# Designing a nanobody against a HigA family antidote protein

This site poses a mixed chemical problem: nonpolar side chains lie across several helices, close to charged glutamates and a loop with exposed polar groups. A binder has to cover that surface while compensating for the water it displaces. The target is a HigA family addiction module antidote protein from unclassified Candidatus Rokubacteria. All structures and binding effects here are computed predictions, not measurements.

Target sequence: MKPRHPIHPGEILLEEFLRPAGLHQRQLAAKLGWTAAKLNELVKGKRGVTADSALDLAKALGTSPELWMNLQMMWDLRRAEIRRKAS

Starting nanobody (VHH): QVQLQESGGGLVQAGGSLRLSCAASGSILNIAVRGWYRQAPGKLRELVAAIYFLGPPKYADSVKGRFTISRDNAKNTVYLQMNSLKAEDTAVYYCNARQLSYRGRYDYWGQGTQVTVSS

Backbone model:
């Protein structure tokens, strides 16, 4: 059985919010009150979404915070499944 | 599920104006983009305008300066103000919403409203 391919929250942020609107990362980071590095790490999949970050994203983007937490949860679960099958 | 209902289409003289409305109902949380597309007979459906929660709206080159997309969040409604209408704007206009969830991306469409521009 092939494993599911999860979507990192950073991929959703980049592909559904930043790129379509032509919004630069620096503009969004300023709106969020984040450093440029924090946002870039999230977009690149090197940083996860915490509950505080999910609340910030929800306010800035007009989403629920649960969208971001559930994306993060599914990502973490899928990574763990892959690790366990690779052993 | 998201339900979308267009209104405001009709017959108009060239140079005239129309305003289209698209009301959204149902499970309307986490909509990343609302937009207007159009399809003329014998042509592919094309993007006309898109509006985001954050960032500037986008327009097809053929409508820039003549059409304006806007929204009223209290009414969950998106508008397309169409000014300086031309014969080539004749088409069925569809509104669209892209909803996100942790399981994927879902596009919803209205049934369409006819816009006919006569000379």
């Amino acid at each position: 059985m092939k494993p599911r391919h999860p979507i990192h929250p950073g991929e959703i942020l980049l592909e559904e919010f930043l790129r379509p609107a032509g919004l630069h990362q620096r503009q969004l980071a300023a709106k969020l009150g984040w450093t440029a590095a924090k946002l870039n790490e999230l977009v690149k999949g090197k940083r996860g979404v915490t509950a505080d970050s999910a609340l910030d994203l929800a306010k800035a983007l007009g989403t629920s915070p649960e969208l971001w937490m559930n994306l993060q949860m599914m990502w973490d679960l899928r990574r763990a499944e892959i690790r366990r099958k690779a052993s | 599920q998201v339900q979308l209902q267009e209104s405001g289409g009709g017959l108009v003289q060239a140079g005239g104006s129309l305003r289209l409305s698209c009301a959204a109902s149902g499970s309307i949380l986490n909509i990343a983009v609302r937009g207007w597309y159009r399809q003329a007979p014998g042509k592919l459906r094309e993007l006309v305008a898109a509006i985001y929660f954050l960032g500037p709206p986008k327009y097809a080159d053929s409508v820039k300066g003549r059409f304006t997309i806007s929204r009223d969040n209290a009414k969950n409604t998106v508008y397309l103000q169409m000014n300086s209408l031309k014969a080539e704007d004749t088409a069925v206009y569809y509104c669209n919403a892209r909803q996100l969830s942790y399981r994927g991306r879902y596009d919803y469409w209205g049934q369409g409203t006819q816009v006919t521009v006569s000379s």

Numbering is sequential along each chain and follows no antibody scheme. Each candidate carries binder replacements made on the baseline, the best design so far.

## Leu29→Asp and Leu100→Val

In CDR1, Leu29 touches target Ser64, while Leu100 in CDR3 lies against target Glu16, Phe17 and Leu67. The candidate's predicted classification is affinity-enhancing, and it becomes the baseline.

Asp29 has no lasting contact, Val100 keeps the same partners, and binder Arg105 gains target Ile12. The smaller valine may let CDR3 settle closer, though either replacement could be responsible.

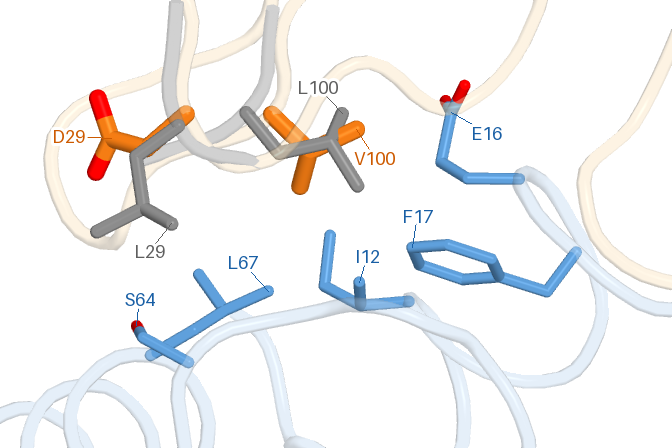
Leu29→Asp and Leu100→Val near target Glu16, Phe17, Ser64 and Leu67, with old side chains gray, new ones orange and target residues blue. Each close-up shows one of several predicted models, with close polar atoms joined by dashes; the text follows the consensus of the predictions, so the two can differ.

## Phe53→Ile and Arg103→Tyr

Phe53 in CDR2 covers target Ala60, Leu61 and Gly62; Arg103 in CDR3 has no regular partner. Evaluated computationally, the pair hurts binding badly and is dropped.

Ile53 retains only target Leu61, while Tyr103 reaches target Lys2 and Pro3. These new contacts apparently cannot make up for the broad ring lost from CDR2.

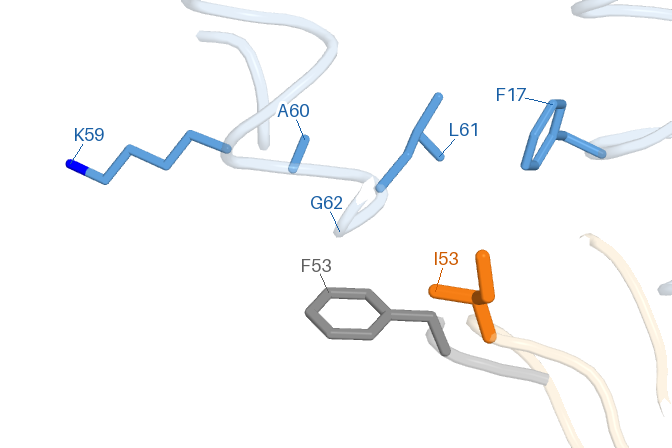
Phe53→Ile beside target Ala60, Leu61 and Gly62.

## Arg98→Glu and Tyr102→Pro

Within CDR3, Arg98 forms a salt bridge with target Glu16, and Tyr102 rests on target Asn70, Leu71 and Met74. When the replacements are modeled, the complex is greatly destabilized, so the baseline stands.

Glu98 puts a negative charge beside target Glu16, Pro102 trades target Met74 for Leu67, and binder Arg105 loses target Ile12. Repulsion and reduced packing probably both contribute.

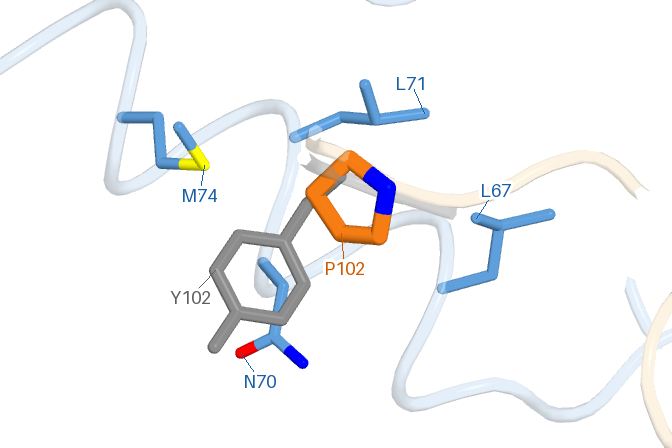
Tyr102→Pro with target Leu67, Asn70, Leu71 and Met74.

## Val100→Tyr and Tyr102→His

Val100 meets target Glu16, Phe17 and Leu67, while Tyr102 spans target Asn70, Leu71 and Met74. The binder with both replacements is a far weaker predicted hit than the baseline and is set aside.

Tyr100 hydrogen-bonds to target Glu16 but leaves Phe17, and His102 loses target Leu71. Binder Lys58 and Arg105 also lose packing, suggesting a disturbed fit that the new bond cannot repay.

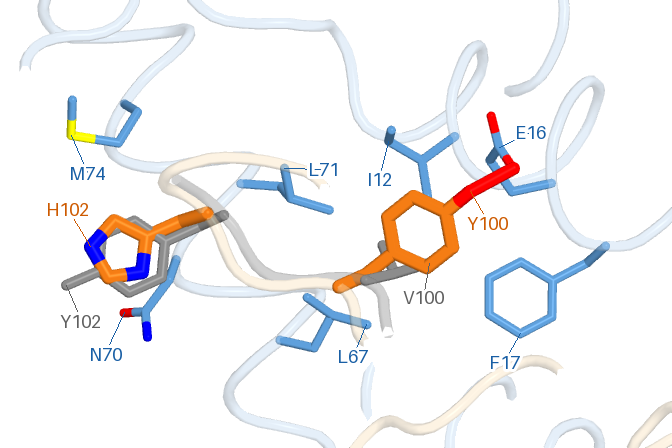
Val100→Tyr and Tyr102→His near target Glu16, Phe17 and Leu71.

## Phe53→Gln, Leu54→Ile and Val100→Leu

Phe53 covers target Ala60 through Gly62, its neighbor Leu54 touches target Leu23 and Lys31, and Val100 sits by target Phe17. With these replacements in the binder, predicted affinity falls sharply, and none is kept.

Gln53 shifts to target Phe17, Ile54 swaps target Lys31 for Leu61, and Leu100 keeps valine's partners. Exchanging an aromatic ring for a polar amide is a plausible cost, although the candidate also reverses an accepted replacement.

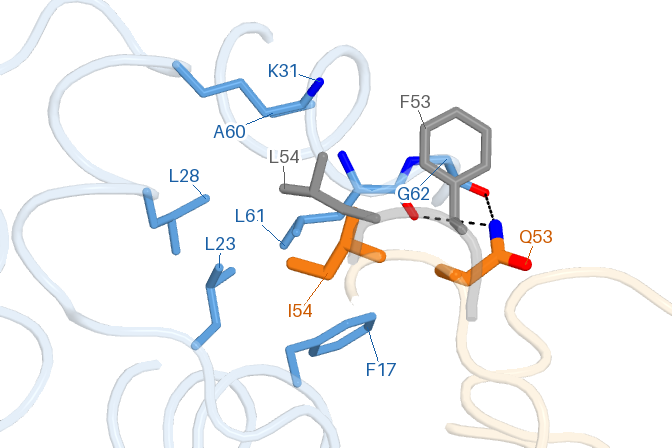
Phe53→Gln and Leu54→Ile among target Phe17, Leu23, Lys31 and Leu61.

## Ala32→Asn, Leu54→Phe and Tyr102→Phe

Ala32 in CDR1 touches target Phe17, Leu54 meets target Leu23 and Lys31, and Tyr102 lies along the target's Leu71 helix. Introducing the replacements decreases predicted affinity, leaving the baseline in place.

Asn32 adds a hydrogen bond to the backbone of target Glu16, Phe54 adds target Gln27 and Leu28, and Phe102 keeps tyrosine's partners. The contacts do not explain the decline.

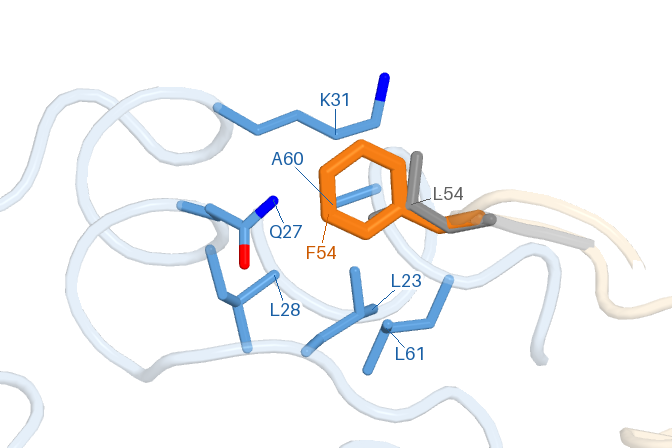
Leu54→Phe beside target Leu23, Gln27, Leu28 and Lys31.

## Leu54→Val and Arg105→Lys

Leu54 contacts target Leu23 and Lys31; Arg105 in CDR3 touches target Ile12 and forms a salt bridge with Glu16. The prediction classifies this candidate as affinity-reducing, and it is dropped.

Lys105 preserves the salt bridge but loses target Ile12, and Val54 loses target Leu23. Both side chains are shorter and may fall short of these nonpolar partners.

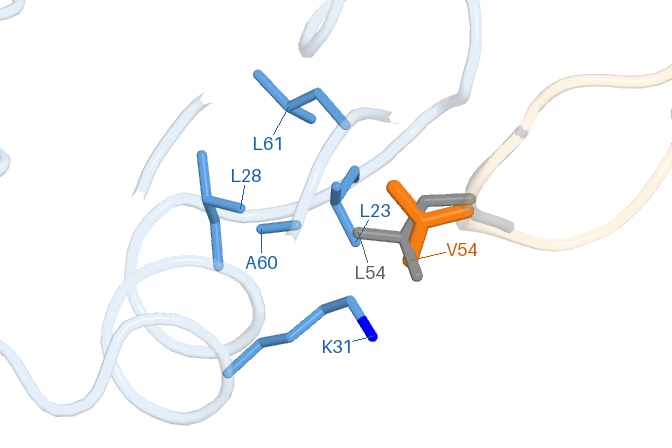
Leu54→Val near target Leu23 and Lys31.

## Phe53→Leu, Gly55→Asn and Tyr102→Leu

Phe53 and Tyr102 lie over target Leu61 and Leu71 respectively, while Gly55 in CDR2 grazes target Leu23. In the computed evaluation, the replacements severely hurt binding, so the baseline stays.

No reliable bound arrangement emerges. Removing both rings may leave too little surface to seat the binder, and losing glycine could also strain CDR2.

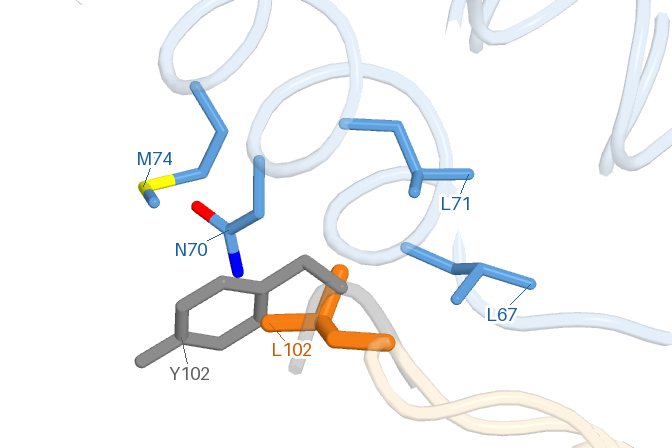
Tyr102→Leu with target Asn70, Leu71 and Met74.

## Ser101→Thr and Tyr102→Asn

Ser101 in CDR3 brushes target Leu67 and Leu71, and Tyr102 covers target Asn70, Leu71 and Met74. Modeling this pair strongly destabilizes the complex, and neither is retained.

Thr101 only skims target Leu67, and Asn102 misses target Met74. Binder Arg98 loses its salt bridge and Arg105 leaves target Ile12, so the disturbance seems to spread along CDR3.

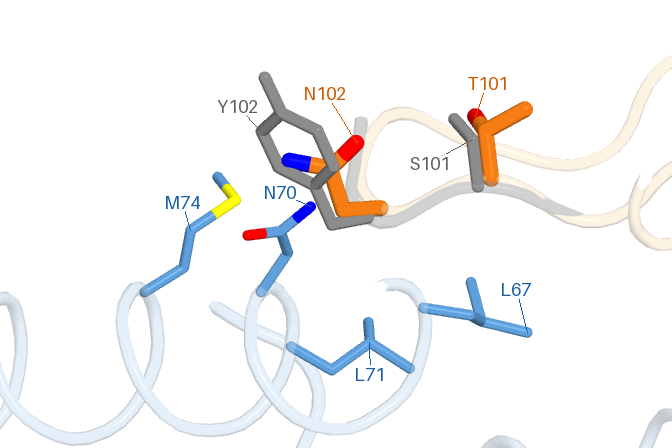
Ser101→Thr and Tyr102→Asn near target Leu67, Asn70, Leu71 and Met74.

## Leu54→Asp and Tyr102→Arg

Leu54 leans on target Leu23 and Lys31, and Tyr102 on target Asn70, Leu71 and Met74. This binder is predicted to be a much weaker hit than the baseline and is discarded.

Its placement is too uncertain to assign contacts. Charged groups are costly to strip of water, which probably makes them poor matches for these largely nonpolar patches.

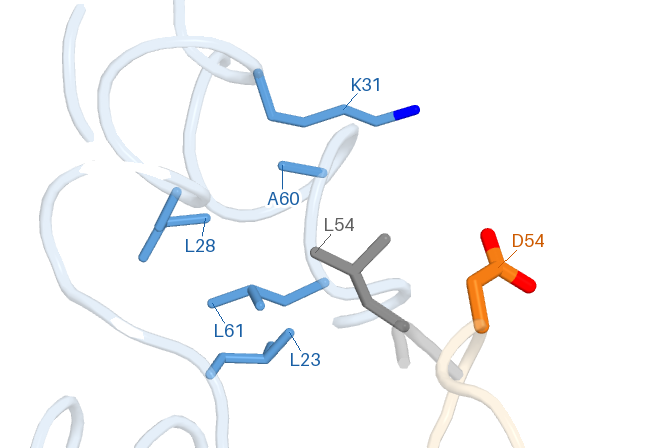
Leu54→Asp, overlaid on the baseline pose, near target Leu23 and Lys31.

## Tyr52→Trp and Phe53→Ile

Tyr52 in CDR2 rests on target Pro20 and Ala21, hydrogen-bonding to the proline's backbone; Phe53 covers target Ala60 through Gly62. Put both replacements into the binder and expected affinity falls steeply, so the baseline holds.

Trp52 keeps the packing without the bond. Ile53 again retains only target Leu61, which binder Leu54 now touches too. The repeated pattern suggests that isoleucine cannot stand in for the flat ring.

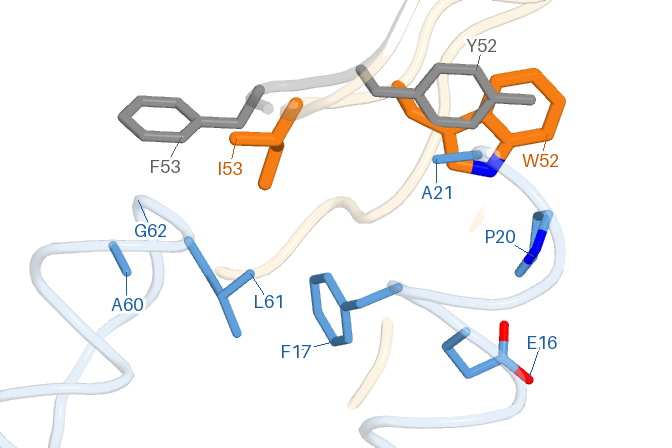
Tyr52→Trp and Phe53→Ile beside target Pro20, Ala21 and Ala60 through Gly62.

## Asn30→Asp, Val33→Thr and Tyr52→Phe

In CDR1, Asn30 hydrogen-bonds to the backbone and side chain of target Ser64 and touches Leu67, while Val33 has no steady partner. Tyr52 bonds to the backbone of target Pro20. Introducing the replacements increases predicted affinity, and all three enter the baseline.

Asp30 preserves asparagine's contacts, and Thr33 grazes target Glu16 and Pro20. Phe52 still covers target Pro20 and Ala21 without the hydrogen bond, while binder Lys58 leaves that alanine. Aspartate may accept stronger hydrogen bonds, but the gain cannot be assigned to one replacement.

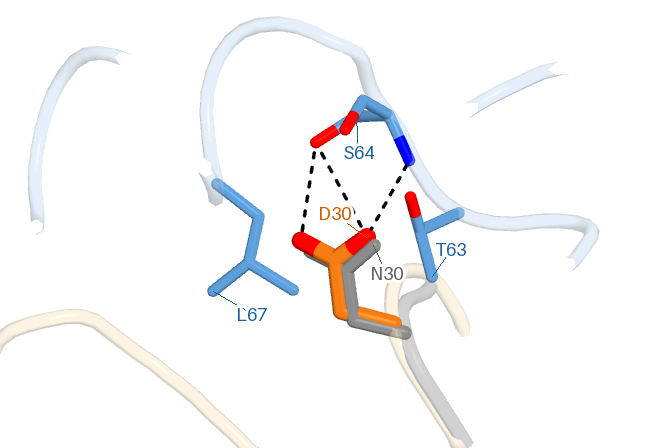
Asn30→Asp with target Thr63, Ser64 and Leu67.

## Asp30→Arg, Phe53→Val and Tyr102→Ile

Asp30 bonds to target Ser64, while Phe53 and Tyr102 cover the patches around target Leu61 and Leu71. The computed classification is strongly affinity-reducing, and the candidate is dropped.

The model finds no dependable binding position. Arginine cannot accept hydrogen bonds as aspartate does, and both rings are gone, so all three loops may lose their grip.

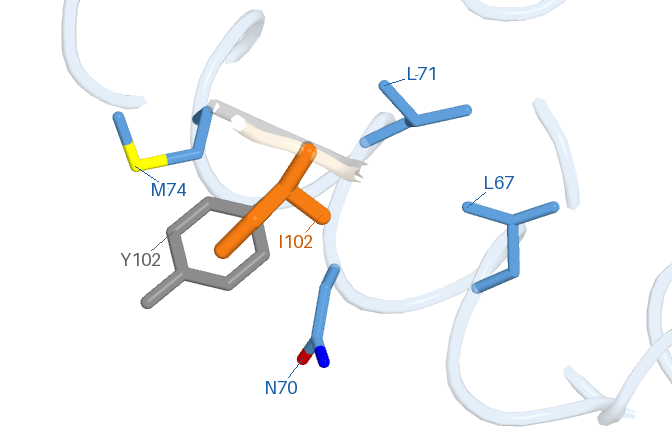
Tyr102→Ile near target Asn70, Leu71 and Met74.

## Asp30→Val, Val100→Asp and Tyr102→Phe

Asp30 engages target Ser64, Val100 meets target Glu16, Phe17 and Leu67, and Tyr102 rests by target Leu71. Evaluation predicts that the replacements greatly hurt binding, so none carries forward.

The bound geometry is unresolved. Val30 has no polar side chain to offer, and Asp100 would bring a like charge toward target Glu16. Both seem likelier causes than the conservative ring replacement.

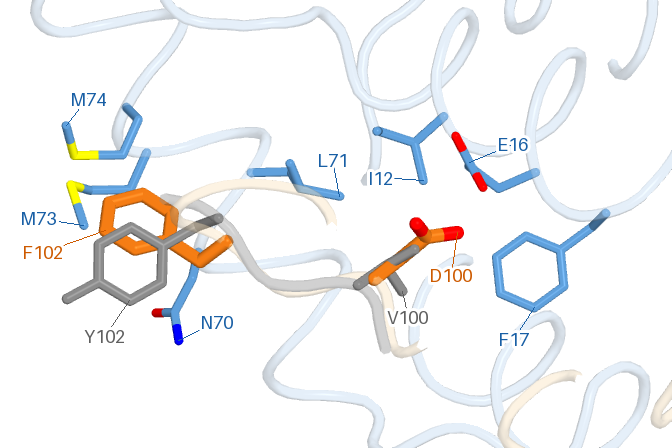
Val100→Asp and Tyr102→Phe, overlaid on the baseline pose, near target Glu16, Phe17 and Leu71.

## Phe53→Pro and Val100→Lys

Phe53 spans target Ala60 through Gly62, and Val100 nestles against target Glu16, Phe17 and Leu67. When this pair is modeled, the complex is heavily destabilized, and the baseline remains.

No trustworthy pose results. Proline may distort CDR2 as well as remove the aromatic surface, while lysine could bury its charge among nonpolar groups despite the nearby glutamate.

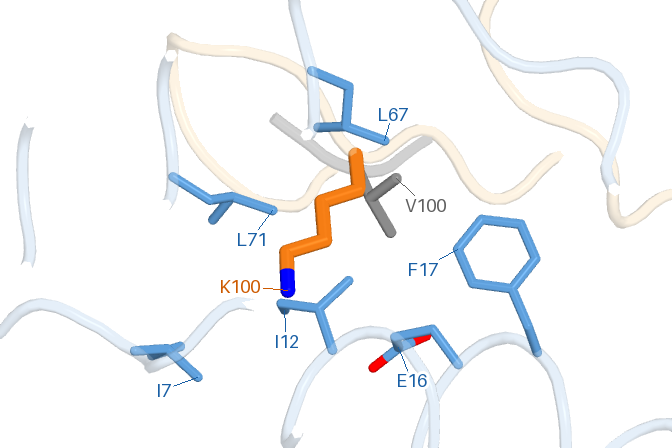
Val100→Lys, overlaid on the baseline pose, among target Glu16, Phe17 and Leu67.

## Phe52→Val, Leu54→Lys and Tyr102→Phe

Phe52 contacts target Pro20 and Ala21, Leu54 meets target Leu23 and Lys31, and Tyr102 follows the target's Leu71 helix. The resulting binder is a far weaker predicted hit than the baseline and is not kept.

Val52 and Phe102 retain their partners, but Lys54 merely brushes target Lys31, Lys59 and Ala60. Binder Phe53 slides from target Ala60 and Gly62 toward Phe17, Ala21 and Leu23. Repulsion between lysines may help displace CDR2.

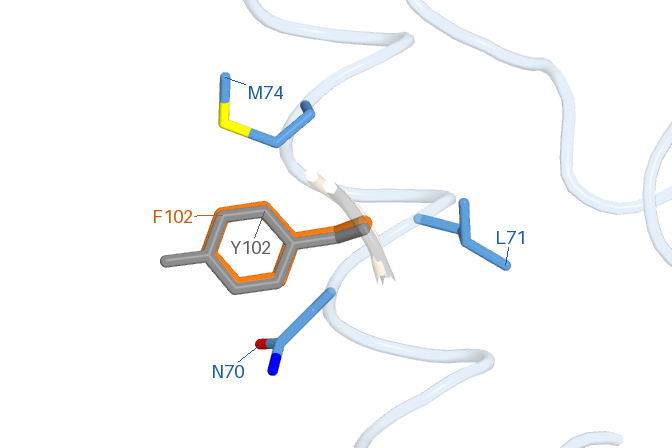
Tyr102→Phe beside target Asn70, Leu71 and Met74.

## What this target wants from a binder

The best design combines Leu29→Asp, Asn30→Asp, Val33→Thr, Tyr52→Phe and Leu100→Val. It has a confidently modeled interface and is predicted to bind far better than the start.

Final sequence: QVQLQESGGGLVQAGGSLRLSCAASGSIDDIATRGWYRQAPGKLRELVAAIFFLGPPKYADSVKGRFTISRDNAKNTVYLQMNSLKAEDTAVYYCNARQVSYRGRYDYWGQGTQVTVSS

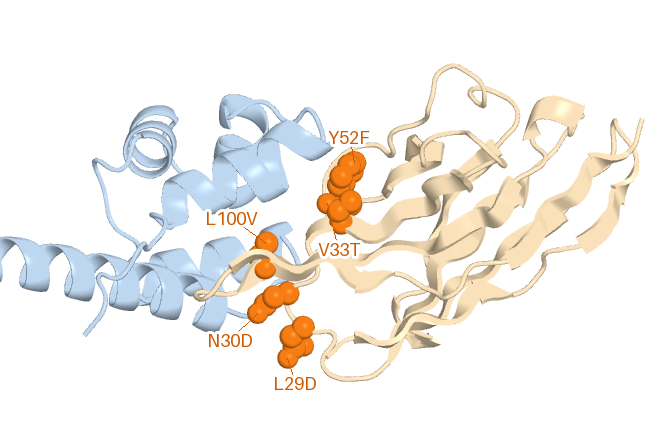
The final complex, with the target pale blue, the binder pale orange and side chains that differ from the start as orange spheres.

Every candidate combines replacements, so preferences at single positions are inferences. The predictions favor aromatic rings at binder positions 53 and 102: phenylalanine over target Ala60 through Gly62, and tyrosine over target Asn70, Leu71 and Met74. Nonpolar support comes from binder Phe52 on target Pro20 and Ala21, Leu54 on target Leu23 and Lys31, and compact Ala32 and Val100 on target Phe17. For polar contacts, they favor a hydrogen-bond acceptor such as Asp30 facing target Ser64, with Arg98 and Arg105 pairing with target Glu16.

The predictions disfavor nonaromatic residues at binder positions 53 and 102, charge at 54 or 100, a bulky ring at 100, and acidic side chains facing target Glu16.